# A helical minibinder against Larsenimonas gamma-glutamylcyclotransferase

The starting design is a 69-residue minibinder that lays its first helix across a loop-rich surface of gamma-glutamylcyclotransferase from Larsenimonas. All structures and binding effects here are computed, not measured.

Target: MPRLFVYAHLLRTAPLHHLLDGARLLGHHRTTTSFTLLETTCGVCLSPEGTTPIDGEVYSLTYSHLNALDEALINTHPLHRAELVTPYGEAWYYALDPVPMDAVALPHGDWLAWRARQRR

Starting binder: NSKTEERIAKAIEQFFKWMDWMIWNMLMEFLATGDDSEEAREEFIEDIRRRAERLLKALIKAIREVMKQ

Modelled complex:
Amino acid sequence: MPRLFVYAHLLRTAPLHHLLDGARLLGHHRTTTSFTLLETTCGVCLSPEGTTPIDGEVYSLTYSHLNALDEALINTHPLHRAELVTPYGEAWYYALDPVPMDAVALPHGDWLAWRARQRR
Amino acid sequence: NSKTEERIAKAIEQFFKWMDWMIWNMLMEFLATGDDSEEAREEFIEDIRRRAERLLKALIKAIREVMKQ
Repeated sequence: MPRLFVYAHLLRTAPLHHLLDGARLLGHHRTTTSFTLLETTCGVCLSPEGTTPIDGEVYSLTYSHLNALDEALINTHPLHRAELVTPYGEAWYYALDPVPMDAVALPHGDWLAWRARQRR
Repeated sequence: NSKTEERIAKAIEQFFKWMDWMIWNMLMEFLATGDDSEEAREEFIEDIRRRAERLLKALIKAIREVMKQ
């Protein structure tokens, strides 16, 4: 079964998490320091070029479910899939392609903590 | 000419894809707050306007660059 790493809008408590209904949560994962979270006009996305660890969650899902996510996220939106290594095996993640102008690197990879501070 | 039209069409397509992703995320985030106050609604609308303006500026810049060539 394919695996998906989520780090922002698809996390538990995040607004798009319902797209993962039926997927099985494998656990929390903090990546290596090879990444950066980018804040953009269009939302937050993961960049594979950086110096921070990224906090997220890994899910197990069917290929049918992954295809449904691609239809929802790639076909009508500016997202692509790429892979990274987790303790659960290789996992896909979604990121913007291209990244919008005005992208700003976050100094850390914990989007939920950052989001909670901004909402107050 | 046909290259110019094709490049402008791509810029327009990219603008709408970003706009669509942005609005969907902002709406879902707003609905998740549960705050139905007039102040929250006005703040949400103003934030959409500001971000949409940034995306429109990027589109206009892209069109200008294409038309220079």

On binder helix 1, Trp21 sits among target Leu16, Cys42, Leu73, His77, Pro78 and Leu79. Binder Trp18 faces a cluster of target prolines, and binder Glu29 pairs with target arginines. Helix 2 adds contacts with target Thr41 and Met101. Each round makes substitutions in the template, the best binder so far.

## Around the target's Cys42 and His77 loops

Round 1 combines Q14K, M22I and R51K. The original residues touch target Pro98, Cys42 and Thr41, respectively, and the arginine hydrogen-bonds to the Thr41 backbone. Checked in silico, the set looks like a large downgrade. The variant cannot be placed reliably on the target, so contacts offer no explanation.

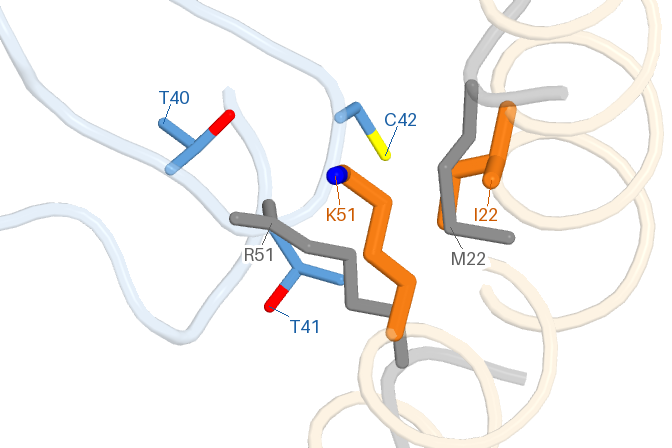
R51K and M22I beside target Thr40, Thr41 and Cys42, with old side chains gray, new ones orange and target residues blue. Each close-up shows one of several predicted models, with close polar atoms joined by dashes; the discussion ignores those that don't recur across predictions.

Round 2 makes K17F, M22E and E29D. Binder Lys17 lies against target His77 and Pro78, Met22 against target Cys42, and Glu29 forms salt bridges with target Arg115 and Arg119. Put simply, the binder is predicted to stick far less tightly. No dependable pose emerges. A charge beside Cys42 could be costly to bury, and the shorter aspartate might not reach the arginines.

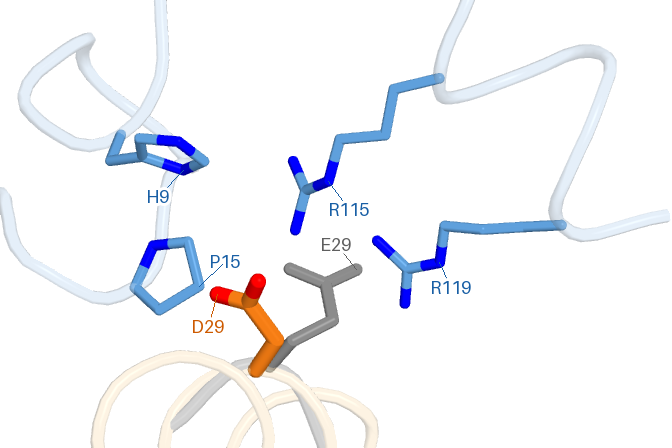
E29D, overlaid on the template's pose, near target Pro15, Arg115 and Arg119.

Round 3 tries D20R, R51N and R54M. Binder Asp20 hydrogen-bonds to target His77, while both original arginines contact target Thr41. The variant's computed binding falls far below the template's. Its placement is uncertain, leaving the cause open.

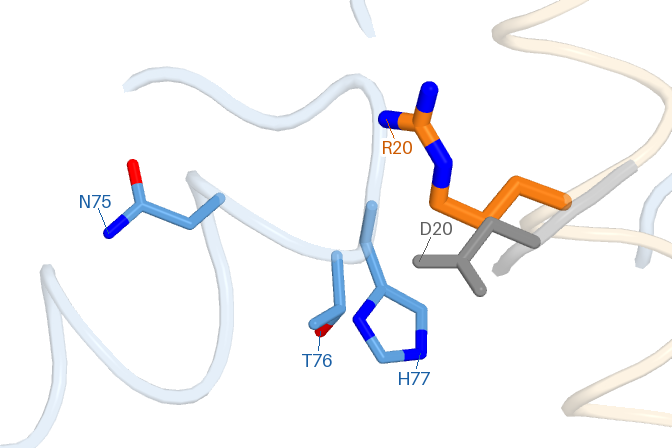
D20R beside target Asn75, Thr76 and His77.

Round 4 pairs W21L with A58V. Binder Trp21 occupies the central site between target Leu16 and Leu79, and Ala58 touches target Met101. With both in place, the modelled binder appears to underperform the starting design, which remains the template. There is no trustworthy pose, but leucine may be a poor substitute for a broad aromatic ring.

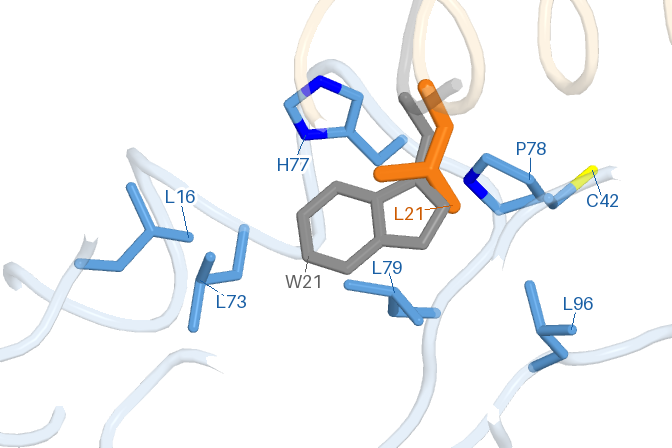
W21L among target Leu16, Cys42, Leu73, His77, Pro78 and Leu79.

## The proline cluster and neighboring loops

Round 5 introduces W18Y and R51K. Binder Trp18 contacts target Cys42, Pro78, Pro98 and Pro100 and hydrogen-bonds to the Pro98 backbone; Arg51 bonds to the backbone of target Thr41. In silico, this looks like an upgrade, and both substitutions carry forward.

Tyr18 keeps the backbone bond and most of the packing, while Lys51 touches Thr41 without a hydrogen bond. A smaller ring with a hydrogen-bond donor may fit the prolines more comfortably, though contacts are lost overall and do not explain the gain.

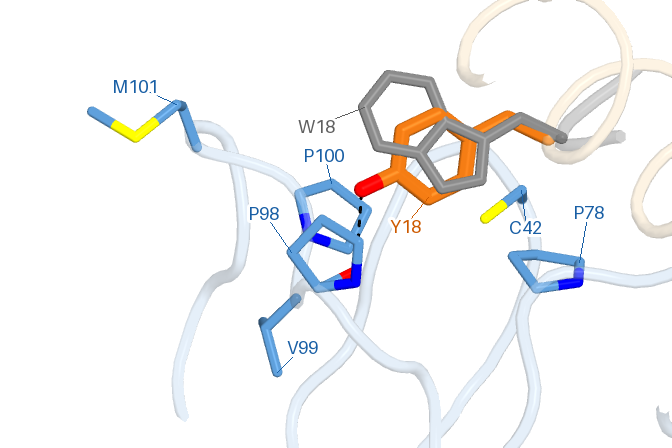
W18Y against target Cys42, Pro78, Pro98 and Pro100.

Round 6 makes K17R and D20N. Binder Lys17 rests on target His77 and Pro78, and Asp20 now only grazes target Thr76 and His77. Put simply, the pair is predicted to make the binder stick more tightly, and it joins the template.

Arg17 hydrogen-bonds to the target backbone at Ile74, Asn75 and His77, and Asn20 does so at Thr76. The likely benefit is a better match to this loop's carbonyl oxygens: arginine donates in more directions than lysine, and asparagine supplies a donor that aspartate lacks.

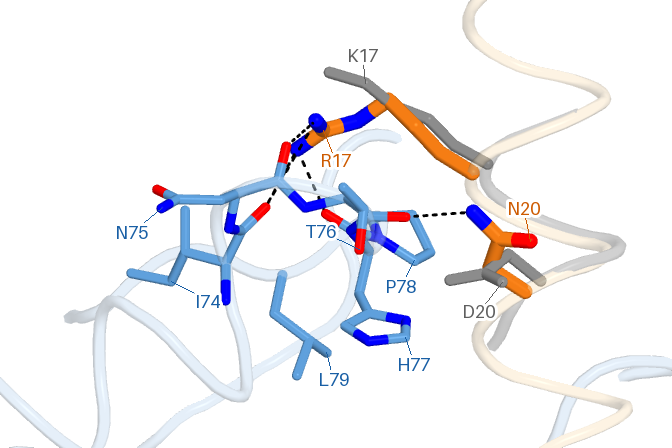
K17R and D20N along target Ile74 through Leu79.

Round 7 tests M22I with R54H. Binder Met22 touches target Thr41 and Cys42, and Arg54 also meets that threonine. The variant's predicted binding underperforms the template's by a wide margin.

Ile22 keeps the same neighbors, His54 gains hydrogen bonds to target Thr41 and Asp102, and binder Trp21 trades a bond with target His77 for one with Cys42. None of this clearly explains the drop. Isoleucine, branched near its backbone, may fit less well than flexible methionine.

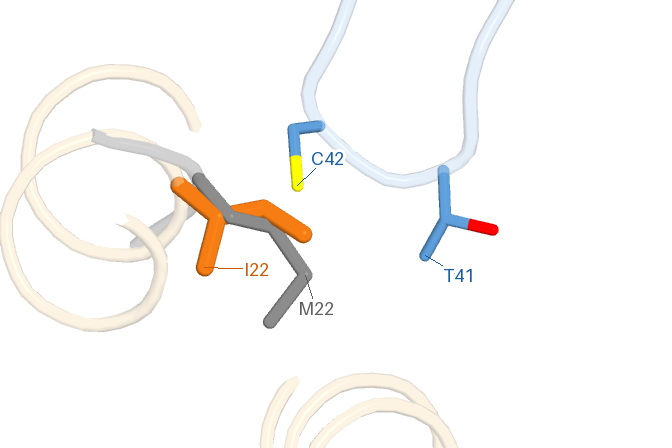
M22I beside target Thr41 and Cys42.

## From the target's Leu16 to the central site

Round 8 combines W24F, M28H and A58Q. Binder Trp24 contacts target Leu16, Leu19, Ala72, Leu73 and His77; Met28 touches target Pro15 and Leu16; Ala58 now has no consistent partner. With these in place, the modelled binder appears to outbind the template and replaces it.

Phe24 retains Leu16 and His77, and His28 retains Leu16. Gln58 reaches target Met101 and hydrogen-bonds to target Asp102, while binder Asn25 gains a bond to the target's Cys42 backbone. Less bulk may let the helix settle differently, but the contributions cannot be separated.

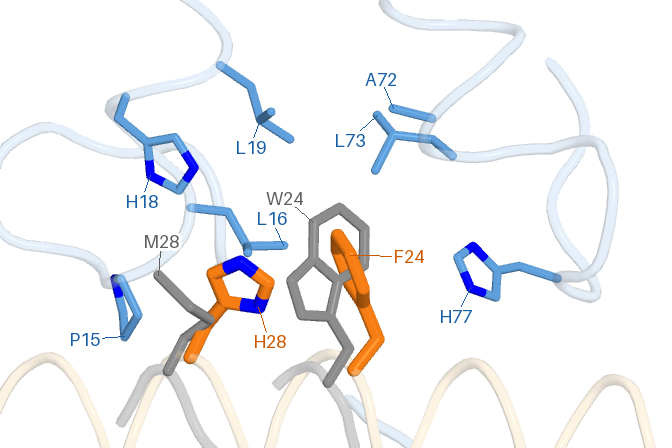
W24F and M28H near target Pro15, Leu16, His18, Leu73 and His77.

Round 9 makes W21M, E29D and K51N. Binder Trp21 fills the central site, Glu29 touches target Pro15 and pairs with Arg115, and Lys51 meets target Thr41. Checked computationally, the set looks like a major downgrade. No reliable arrangement is found. Losing the central ring and shortening the acid are both plausible causes.

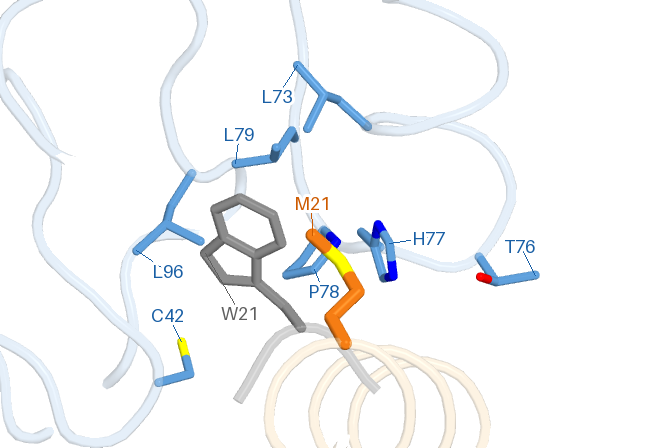
W21M, overlaid on the template's pose, among target Cys42, Leu73, His77, Pro78 and Leu79.

Round 10 introduces Y18L, M22L and H28L. Binder Tyr18 lies on target Pro78 and Pro100 and bonds to the Pro98 backbone; Met22 touches target Thr41 and Cys42; His28 touches target Leu16. In short, the binder is expected to stick much less tightly.

All the leucines make contact, but Leu18 loses Pro100 and the backbone bond, and binder Asn25 loses its bond to target Cys42. Contacts gained elsewhere apparently do not make up for these losses.

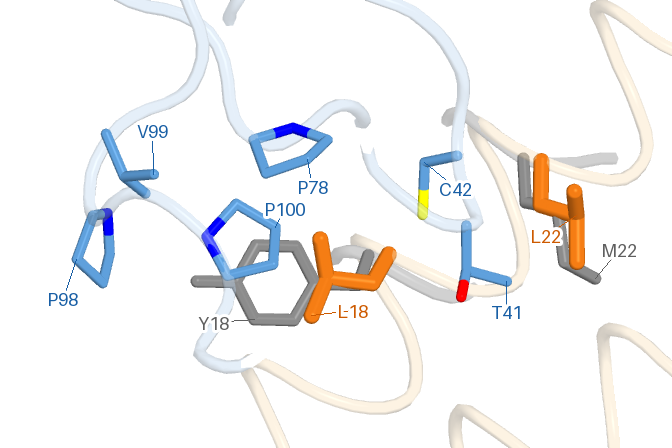
Y18L and M22L near target Thr41, Cys42, Pro78, Pro98 and Pro100.

Round 11 tries Q14N, W21Y and L31K. Binder Gln14 touches target Pro98, Trp21 holds the central site, and Leu31 has no lasting target contact. The variant's computed binding outperforms the template's, and all three substitutions are kept.

Tyr21 retains target Cys42, His77, Pro78 and Leu79, leaves Leu16 and Leu73, and reaches Leu96. Binder Phe24 picks up Leu73. Asn14 stays on Pro98 and Lys31 stays off the interface, so a better shared fit of the rings is plausible, though not isolated.

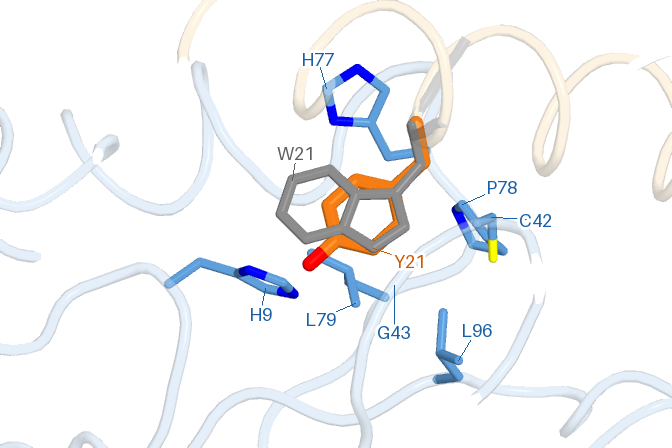
W21Y among target Cys42, His77, Pro78, Leu79 and Leu96.

## The edges of the interface

Round 12 makes S2A, T4V and E65M, all at binder positions without persistent target contact. With these in place, the binder appears to match the template in predicted binding, and they are not adopted. Only Met65 brushes the target, at Met101, probably too lightly to matter.

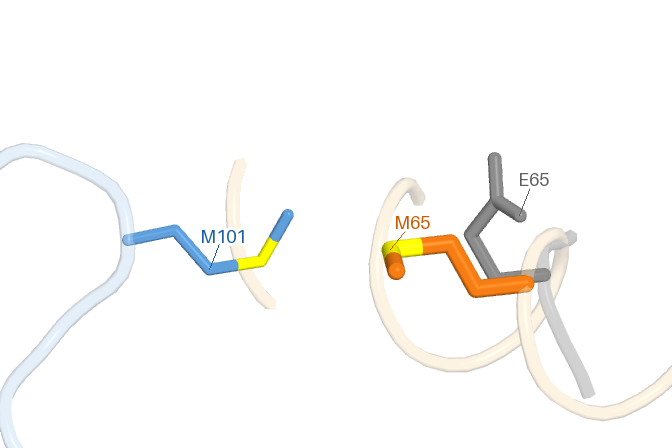
E65M near target Met101.

Round 13 pairs H28F with A62D. Binder His28 now rests on target Leu16 and His18, while Ala62 skims target Met101. In silico, the pair looks like a steep downgrade.

Both new residues keep those neighbors, and binder Glu29 gains a salt bridge to target Arg119 as binder Arg17 leaves target Thr76. The contacts explain little. Losing histidine's polarity or putting a charge beside methionine could each contribute.

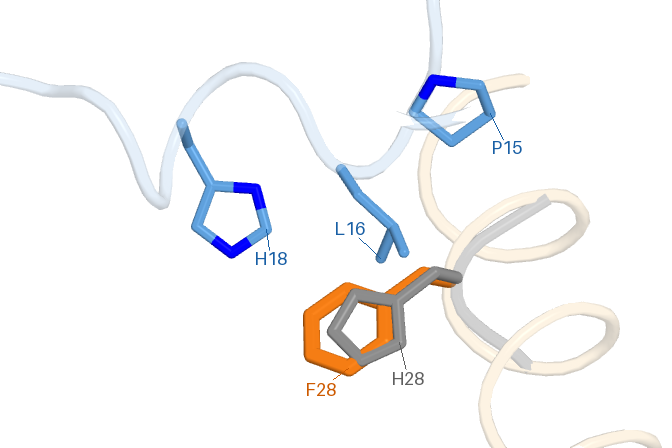
H28F beside target Pro15, Leu16 and His18.

Round 14 tests N14Q and H28K. Binder Asn14 touches target Pro98, and His28 touches target Leu16 and His18. Put simply, the pair is predicted to loosen binding. Gln14 keeps Pro98, but Lys28 loses His18, suggesting that a compact ring suits this spot better than a flexible, charged chain.

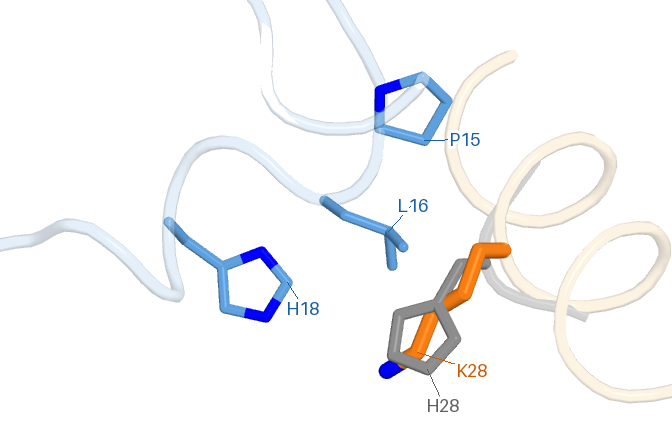
H28K beside target Pro15, Leu16 and His18.

Round 15 makes N14D and K61R, where the existing residues touch target Pro98 and Met101, respectively. The variant's computed binding parallels that of the template, which is retained. Both contacts persist, so these edge positions seem to tolerate similarly shaped side chains.

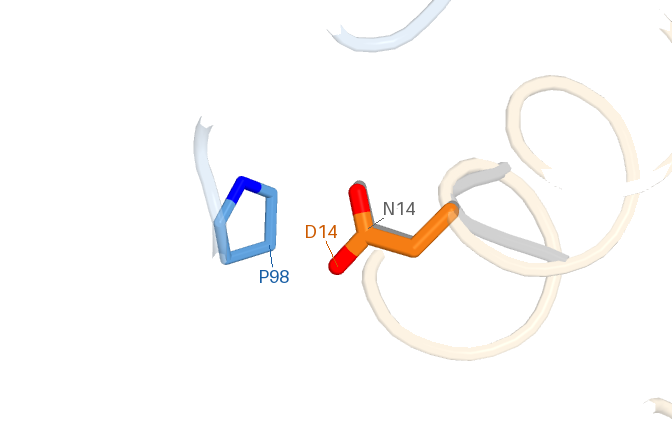
N14D beside target Pro98.

## The middle of binder helix 1

Round 16 combines Y21L, N25L and L27Y. Binder Tyr21 fills the central site out to target Leu96, Asn25 bonds to the target's Cys42 backbone, and Leu27 has no regular partner. With these in place, the modelled binder appears to underperform the template.

Leu21 falls short of Leu96, Leu25 exchanges the hydrogen bond for contact with target His9 and Leu16, and Tyr27 finds no stable contact. Either loss could account for the decline.

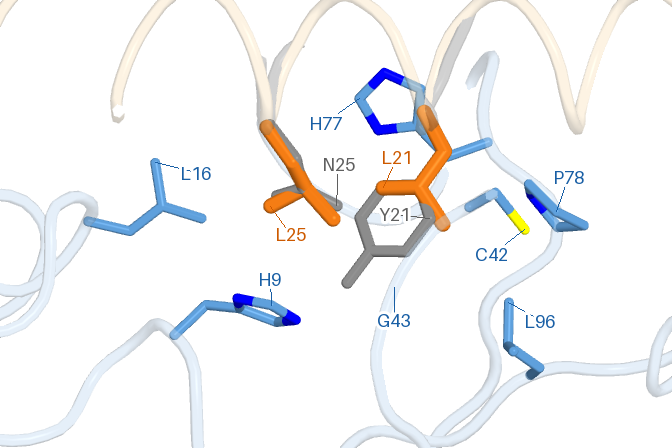
Y21L and N25L among target His9, Leu16, Cys42, His77, Pro78 and Leu96.

Round 17 combines Y18R with Y21L and N25L. Binder Tyr18 touches target Cys42, Pro78 and Pro100 and bonds to the Pro98 backbone; Tyr21 and Asn25 sit as before. Checked in silico, the set looks like a large downgrade.

Arg18 keeps the packing but not the bond, binder Asn14 leaves Pro98, and the leucines again lack the Leu96 contact and Cys42 bond. The larger drop than in round 16 suggests a cost to Y18R, although the variants also differ at position 27.

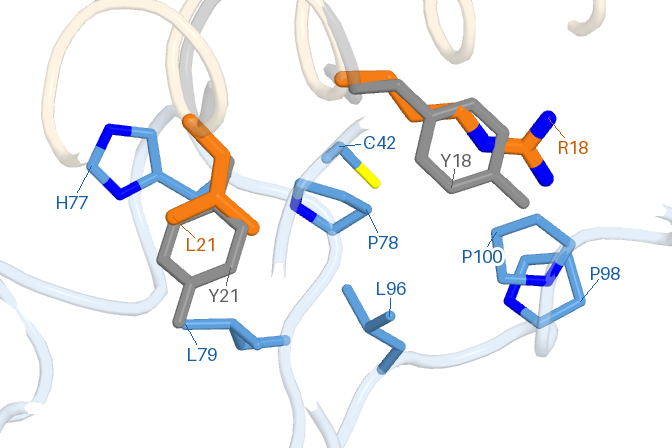
Y21L and Y18R among target Cys42, His77, Pro78, Leu96, Pro98 and Pro100.

## The whole interface

The best design is the round 11 variant, predicted to bind far better than the start and modelled with a confident interface. It carries Q14N, K17R, W18Y, D20N, W21Y, W24F, M28H, L31K, R51K and A58Q.

Final binder: NSKTEERIAKAIENFFRYMNYMIFNMLHEFKATGDDSEEAREEFIEDIRRKAERLLKQLIKAIREVMKQ

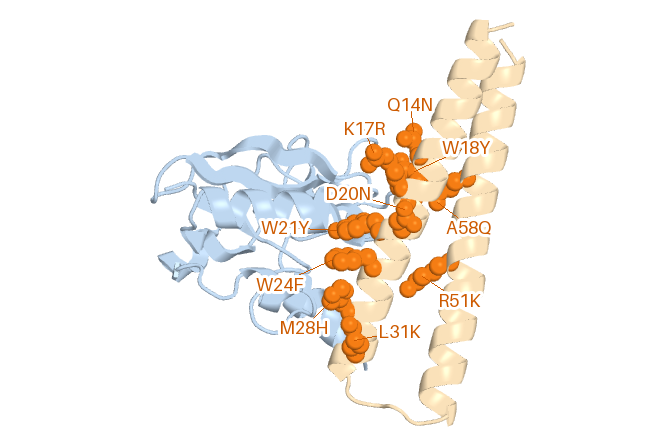
The final complex, with the target pale blue, the binder pale orange and side chains that differ from the start as orange spheres.

The predictions favor an aromatic face on binder helix 1: Tyr18 against the target's prolines and bonded to its Pro98 backbone, Tyr21 reaching target Leu96, and Phe24 over target Leu16 and Leu73. Around these rings they favor hydrogen-bond donors, with binder Arg17 and Asn20 engaging the backbone of the target's His77 loop, and Asn25 that of target Cys42. They also favor flexible Met22 beside target Cys42, a polar ring at position 28 beside target His18, and the reach of Glu29 toward target Arg115. Helix 2 lends support through Lys51 on target Thr41 and Gln58 on target Asp102.

The predictions disfavor variants with nonaromatic residues at binder position 18 or 21, leucine at 25, aspartate at 29, or replacements for Met22 or His28, while the substitutions tried near the chain ends make little difference. Because every round changes several residues, these preferences are firmer for the combinations than for any single side chain.